# Designing a nanobody against an acyl carrier protein

How does a binder grip a small, largely helical surface where acidic side chains sit among greasy ones and arginines? It has to cover the nonpolar atoms while finding tolerable neighbors for the charges. Here the target is an acyl carrier protein from Salinisphaera, and the binder is a nanobody.

Target sequence: MNEQLRSVIADALDLEPAEVTPELTRGSDAVAWDSMGHLRLITAVEETFDIRLSMDEIEGITTAAELDGCVTTHTANK

Starting nanobody: EVQLQESGGGLVQAGGSLRLSCAASGRTSDIDSMGWFRQAPGKEREFVAEIIPPDDKTYYADSVKGRFTISRDNAKNTVYLQMNSLKPEDTAVYYCAADPIEHYDELYWGQGTQVTVSS

The two are predicted to dock like this:
Amino acid sequence: MNEQLRSVIADALDLEPAEVTPELTRGSDAVAWDSMGHLRLITAVEETFDIRLSMDEIEGITTAAELDGCVTTHTANK
Amino acid sequence: EVQLQESGGGLVQAGGSLRLSCAASGRTSDIDSMGWFRQAPGKEREFVAEIIPPDDKTYYADSVKGRFTISRDNAKNTVYLQMNSLKPEDTAVYYCAADPIEHYDELYWGQGTQVTVSS
């Protein structure tokens, strides 16, 4: 997982970086990745990586691994 | 059912300030946190700020840190966004949002208030 992305996720969800695993899942009881937190995270990712996610991507991302994949794809296309 | 009503938008010159208000009504006991988003023409809606009770933990988008301040009035179910040092790139419709206690539900949204920053 991209280390810069790990840091962005940690800050946006108020987690320690070590708590950001690829299996970290939106809406799980273990983390505050709720609807507001998701949109906060997406904005932070778009700002940090200077990328723009589509609405389909935003709605479809449910795990940190999936978000990492989207970031990788979008930054490779730059 | 929760209703959100924004106010305080308008036209302001760059470097100026505005204060947005958002009053929540209805079943306000269903609300966990409140925040602000904005949407510029031709862009997707983006996060601006959030305040989470009871500790009033705040989050800000990097683009507004140091210039905008979110706050709330506990007694009135109202949140505020104090916007200072406004820039033309802050021009957008600003939406109030409320996150329900049941985190899998969609957010509650206001109708939006236009903020226009001219040079």

Numbering runs sequentially along each chain, not by an antibody scheme. All structures and effects come from comparing computer predictions, and none is measured.

At the start, the nanobody's framework residues Phe37 and Phe47 lie against the target's Met36, Leu39, Arg40 and Thr43. Its CDR2 loop forms a salt bridge from Glu50 to Arg40, and CDR3 meets the target's Asp34, Ser35 and Met36. Each round changes the baseline, meaning the best nanobody so far.

## Round 1

Does Met34Thr/Tyr104Asn weaken the interaction with the target? No, it is predicted to tighten, and the pair enters the baseline. In CDR1, binder position 34 only grazes the target's Met36 before and after. In CDR3, position 104 trades a faint touch on the target's Asp29 for one on Gly27. Such marginal contacts explain little, and neither change can be credited alone.

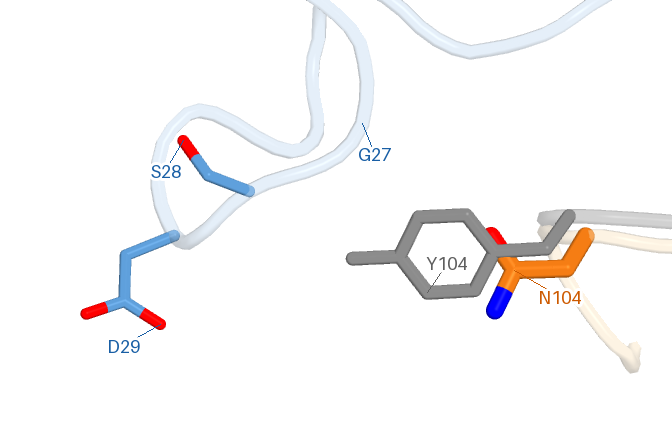
Tyr104Asn near the target's Gly27, Ser28 and Asp29, with the old side chain gray, the new one orange and target residues blue. Each close-up shows one of several predicted models, with close polar atoms joined by dashes; the text goes by what most predictions agree on, which may be fewer bonds.

## Round 2

Would the Tyr59Ser variant bind more weakly than the baseline, or more strongly? Far more weakly, by prediction. Tyr59 in CDR2 rests against the target's Arg40, and with serine no reliable binding arrangement emerges. Serine is probably too short to cover the arginine as a ring does.

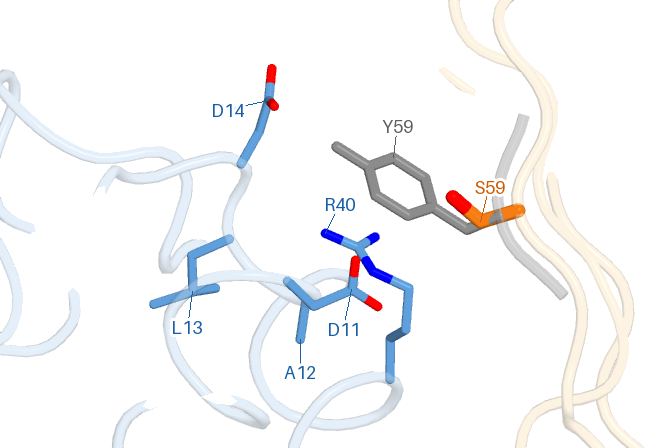
Tyr59Ser with the target's Asp11, Ala12, Leu13, Asp14 and Arg40.

## Round 3

How does Pro100Leu/Glu102Asp rate: helpful, harmful or neutral? Helpful in the model, so both changes stay. Neither CDR3 position makes lasting target contact before or after. Nearby, the binder's Asp105 gains a side-chain hydrogen bond to the target's Ser35, while its Asp99 stops packing against Met36. The pair may work indirectly, by resettling the loop.

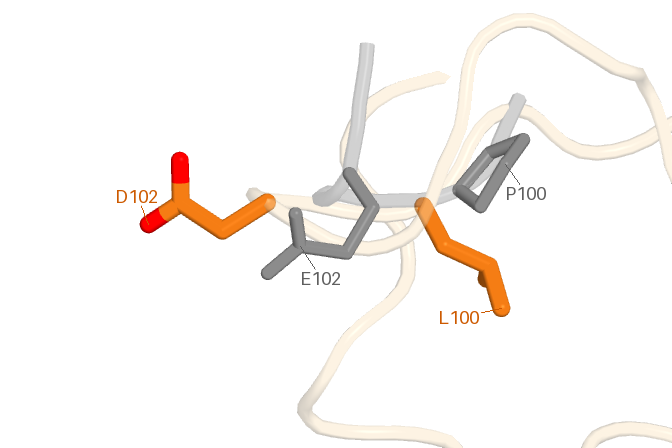
Pro100Leu/Glu102Asp, with no target residue near enough to draw.

## Round 4

Does Asp99Gly loosen the complex? Yes, predicted binding falls sharply, and the nanobody has no dependable placement. Asp99 in CDR3 sits near the target's Asp34, so removing its charge might seem attractive. But glycine also removes the whole side chain and adds flexibility, which may unsettle the loop.

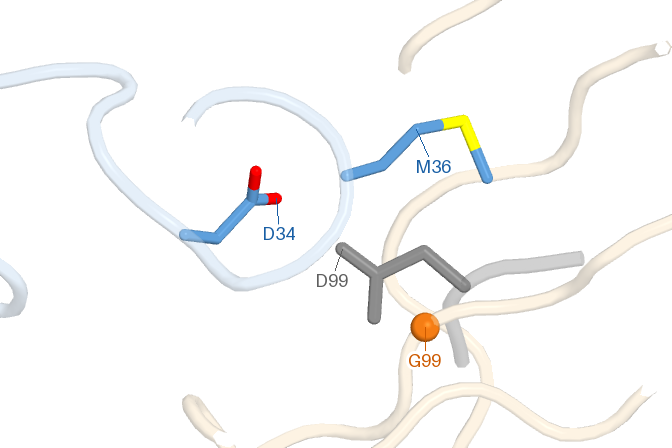
Asp99Gly beside the target's Asp34 and Met36.

## Round 5

Would Tyr59Phe/Leu107Phe bind more weakly or more strongly? Much more weakly, most likely, with the modelled position left uncertain. Tyr59, against the target's Arg40, loses its hydroxyl. Leu107 in CDR3, against the target's Ser35 and Met36, becomes a bulkier ring. Either change could be responsible.

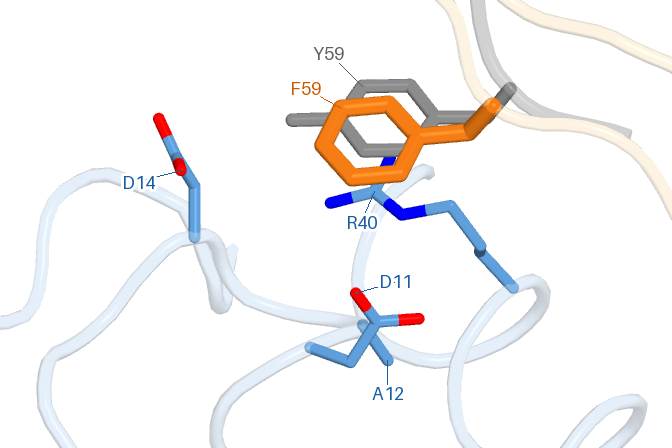
Tyr59Phe with the target's Asp11, Ala12, Asp14 and Arg40.

## Round 6

Does Tyr59Gln help, hurt or make no difference? It hurts predicted binding. Glutamine still packs against the target's Arg40, and the loss is smaller than with serine. Reach seems to preserve the contact, but a flexible amide probably covers arginine less well than a broad ring.

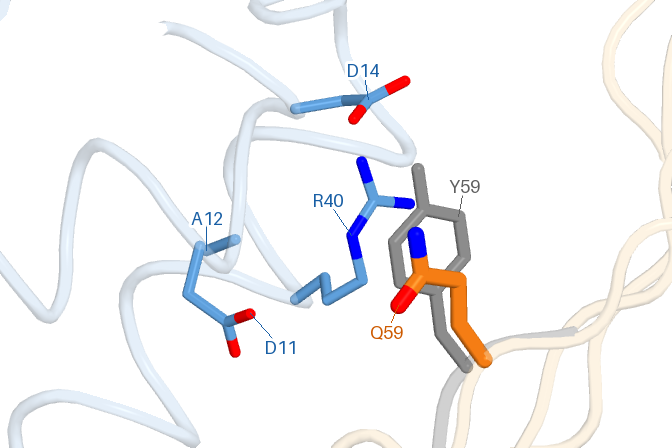
Tyr59Gln with the target's Asp11, Ala12, Asp14 and Arg40.

## Round 7

Does Asp99Ile/Asp105Ile weaken the interaction? Yes, severely in the prediction, which finds no convincing complex. The pair removes a charge near the target's Asp34, but isoleucine cannot reproduce Asp105's side-chain hydrogen bond to Ser35. Its branching close to the backbone could also strain CDR3 at either position.

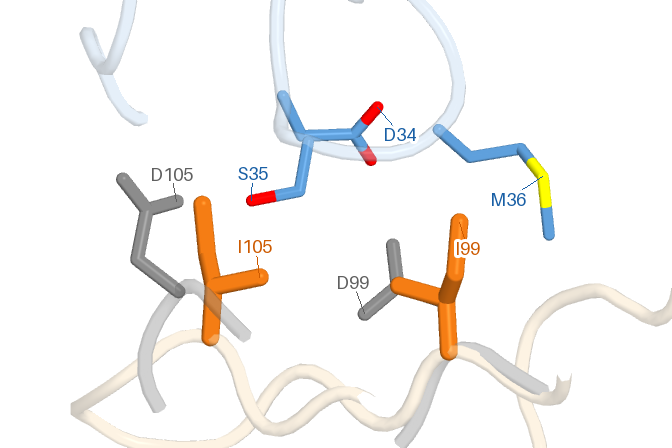
Asp99Ile/Asp105Ile laid onto the earlier design's pose, by the target's Asp34, Ser35 and Met36.

## Round 8

Would Asp56Gly/Glu106Pro bind less tightly than the baseline, or more? Far less tightly, the model suggests. Neither position 56 in CDR2 nor 106 in CDR3 holds a steady target contact, before or after. Yet the binder's Asp105 loses its side-chain bond to the target's Ser35. A proline next door may distort the backbone, though the glycine could contribute too.

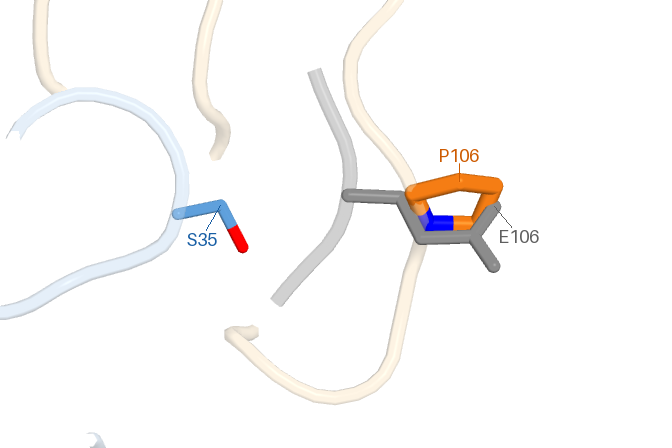
Glu106Pro near the target's Ser35.

## Round 9

Is Asp105Arg helpful, harmful or neutral? Harmful, by prediction. The backbone hydrogen bond to the target's Ser35 survives, but the side-chain bond disappears. Aspartate can accept a hydrogen bond from serine's hydroxyl, whereas arginine is a long donor. That specific match appears to matter more than bringing positive charge to an acidic target.

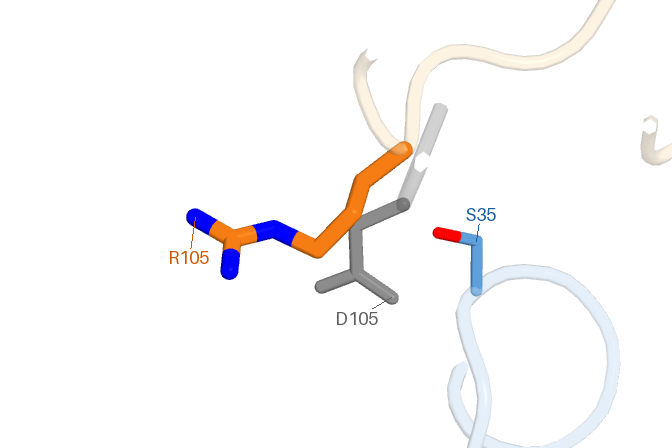
Asp105Arg beside the target's Ser35.

## Round 10

Does Ser33Glu weaken binding? Yes, the predicted loss is large. Ser33 in CDR1 just brushes the target's Met36. Glutamate packs against that methionine but also brings negative charge close to the target's Asp34. Repulsion, and the cost of shielding a carboxylate from water, probably outweigh the added contact.

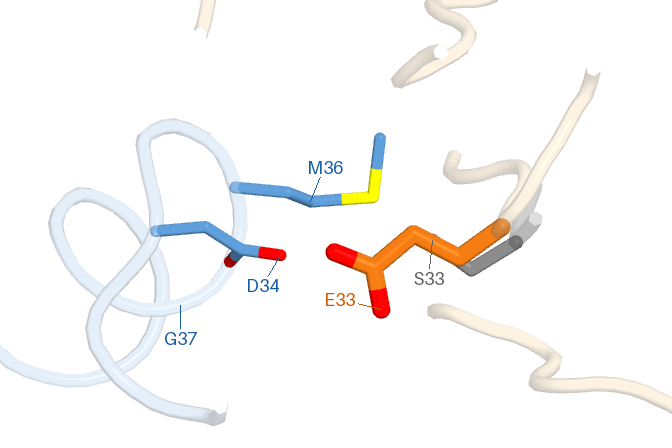
Ser33Glu with the target's Asp34, Met36 and Gly37.

## Round 11

Would Gly35Leu/Asp99His be a weaker binder or a stronger one? Much weaker, most likely, as the modelled complex loses definition. The binder's Gly35 in CDR1 lies at the edge of the target's Met36, where leucine may not fit. Histidine removes the negative charge facing the target's Asp34, but its own effect cannot be separated out.

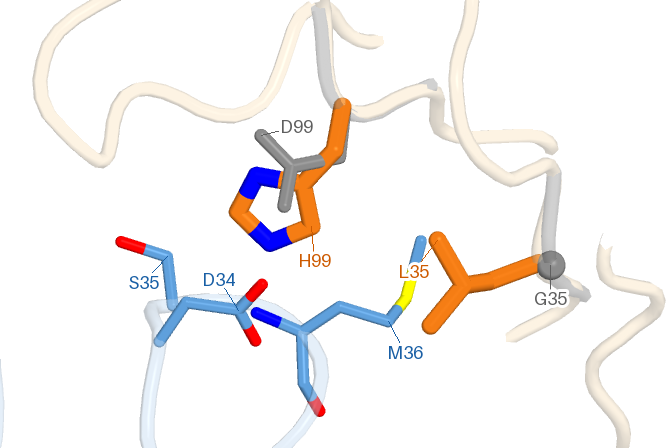
Gly35Leu/Asp99His laid onto the earlier design's pose, by the target's Asp34, Ser35 and Met36.

## Round 12

How does Asp99Leu rate: a help, a hindrance or neither? A predicted help, and it joins the baseline. Leucine packs against the target's Asp34, where aspartate placed a like charge. The binder's Glu46 also ceases to crowd the target's Glu47. Given the glycine result, the gain probably needs both the loss of charge and a side chain that fills the space. The earlier isoleucine and histidine came with second changes, so they are not clean comparisons.

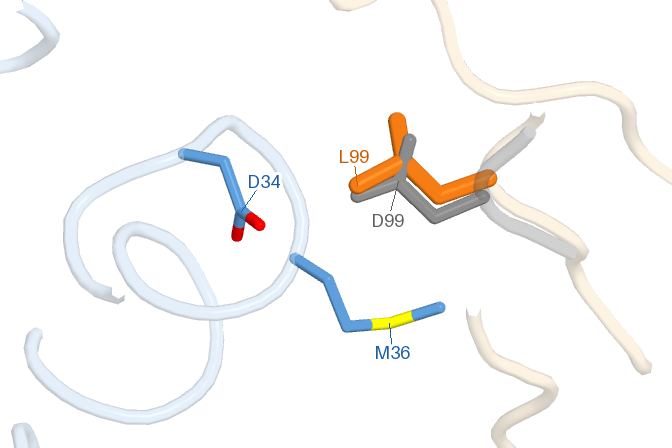
Asp99Leu beside the target's Asp34 and Met36.

## Round 13

Does Ser29Phe/Asp56Gly loosen the interaction? Yes, it weakens in the model. These CDR1 and CDR2 positions stay without steady target contact. Elsewhere one like-charge pairing replaces another: the binder's Asp32 leaves the target's Asp34, while its Glu46 again approaches Glu47. The contacts offer no clear cause.

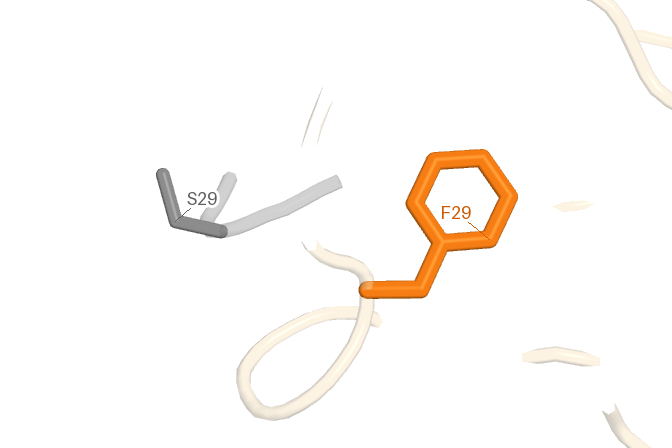
Ser29Phe, with the old binder laid onto the new pose and no target residue near enough to draw.

## Round 14

Would Ala97Tyr/Leu99Asn bind more weakly or more strongly? Far more weakly, by prediction, with no trustworthy fit to the target. Ala97 in CDR3 lightly touches the target's Met36, and tyrosine may overfill that space. Asparagine also replaces the leucine that packs against the target's Asp34. Either could account for the loss.

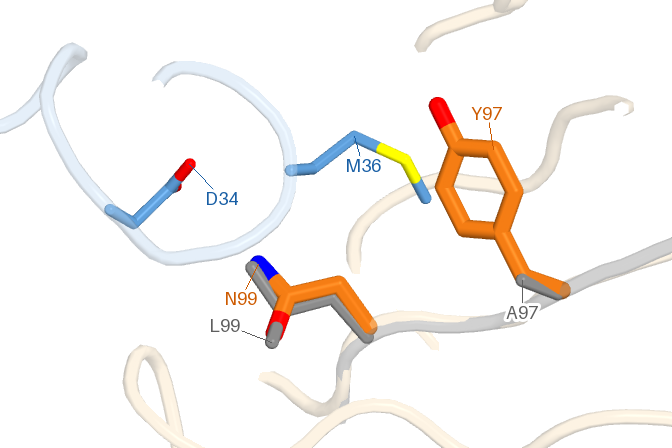
Ala97Tyr/Leu99Asn laid onto the earlier design's pose, by the target's Asp34 and Met36.

## Round 15

Does Tyr59Trp help, hurt or leave things level? Predicted binding stays about level, so tyrosine remains. Tryptophan packs against the target's Arg40 just as tyrosine does. Beside serine and glutamine, this suggests that a broad aromatic face suits the arginine, with no evident reward for a larger one.

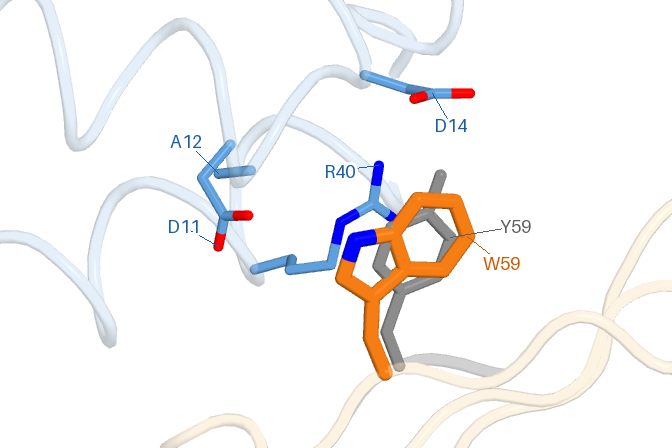
Tyr59Trp with the target's Asp11, Ala12, Asp14 and Arg40.

## Round 16

Does Asp32Lys/Pro53Arg weaken the interaction? No, it is essentially unaffected in the model, and the baseline stands. Lys32 in CDR1 turns a like-charge pairing with the target's Asp34 into a salt bridge, while position 53 in CDR2 still lacks steady contact. The binder's Lys57 packs against the target's Asp14, but its Glu46 again nears Glu47. The effects may cancel, or the new bridge may simply be worth little.

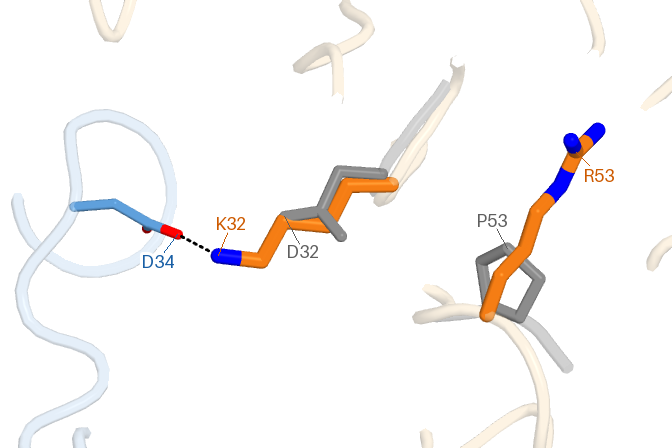
Asp32Lys/Pro53Arg with the target's Asp34.

## What this target wants from a binder

The best design comes from round 12 and carries Met34Thr/Asp99Leu/Pro100Leu/Glu102Asp/Tyr104Asn. It is predicted to bind far better than the starting nanobody, with a confidently modelled interface.

Final nanobody: EVQLQESGGGLVQAGGSLRLSCAASGRTSDIDSTGWFRQAPGKEREFVAEIIPPDDKTYYADSVKGRFTISRDNAKNTVYLQMNSLKPEDTAVYYCAALLIDHNDELYWGQGTQVTVSS

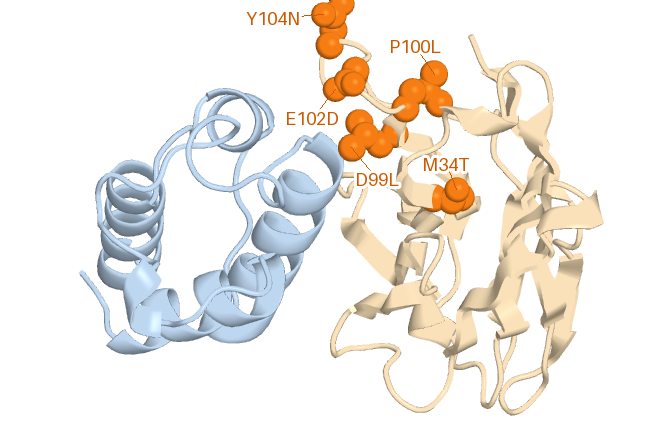
The final complex, with the target pale blue, the binder pale orange and side chains that differ from the start as orange spheres.

The final model covers the target's Met36, Leu39, Arg40 and Thr43 with the binder's Phe37, Phe47, Leu107 and Trp109. The binder's Glu50 pairs with Arg40, and its Asp62 and Ser63 hydrogen-bond to Glu47. None of these binder residues is changed alone, so their individual worth is untested.

The predictions most clearly favor three features in the binder: tyrosine or tryptophan at 59 against the target's Arg40, leucine at 99 against Asp34, and aspartate at 105 bonding to Ser35. They disfavor a small side chain at 59, glycine at 99, arginine at 105 and a new acid at 33. Paired changes also suggest caution with bulk at 35, 97 and 107, all close to the target's Met36, and with proline at 106. Overall, the predictions favor close packing and a well-placed hydrogen bond over simply adding positive charge.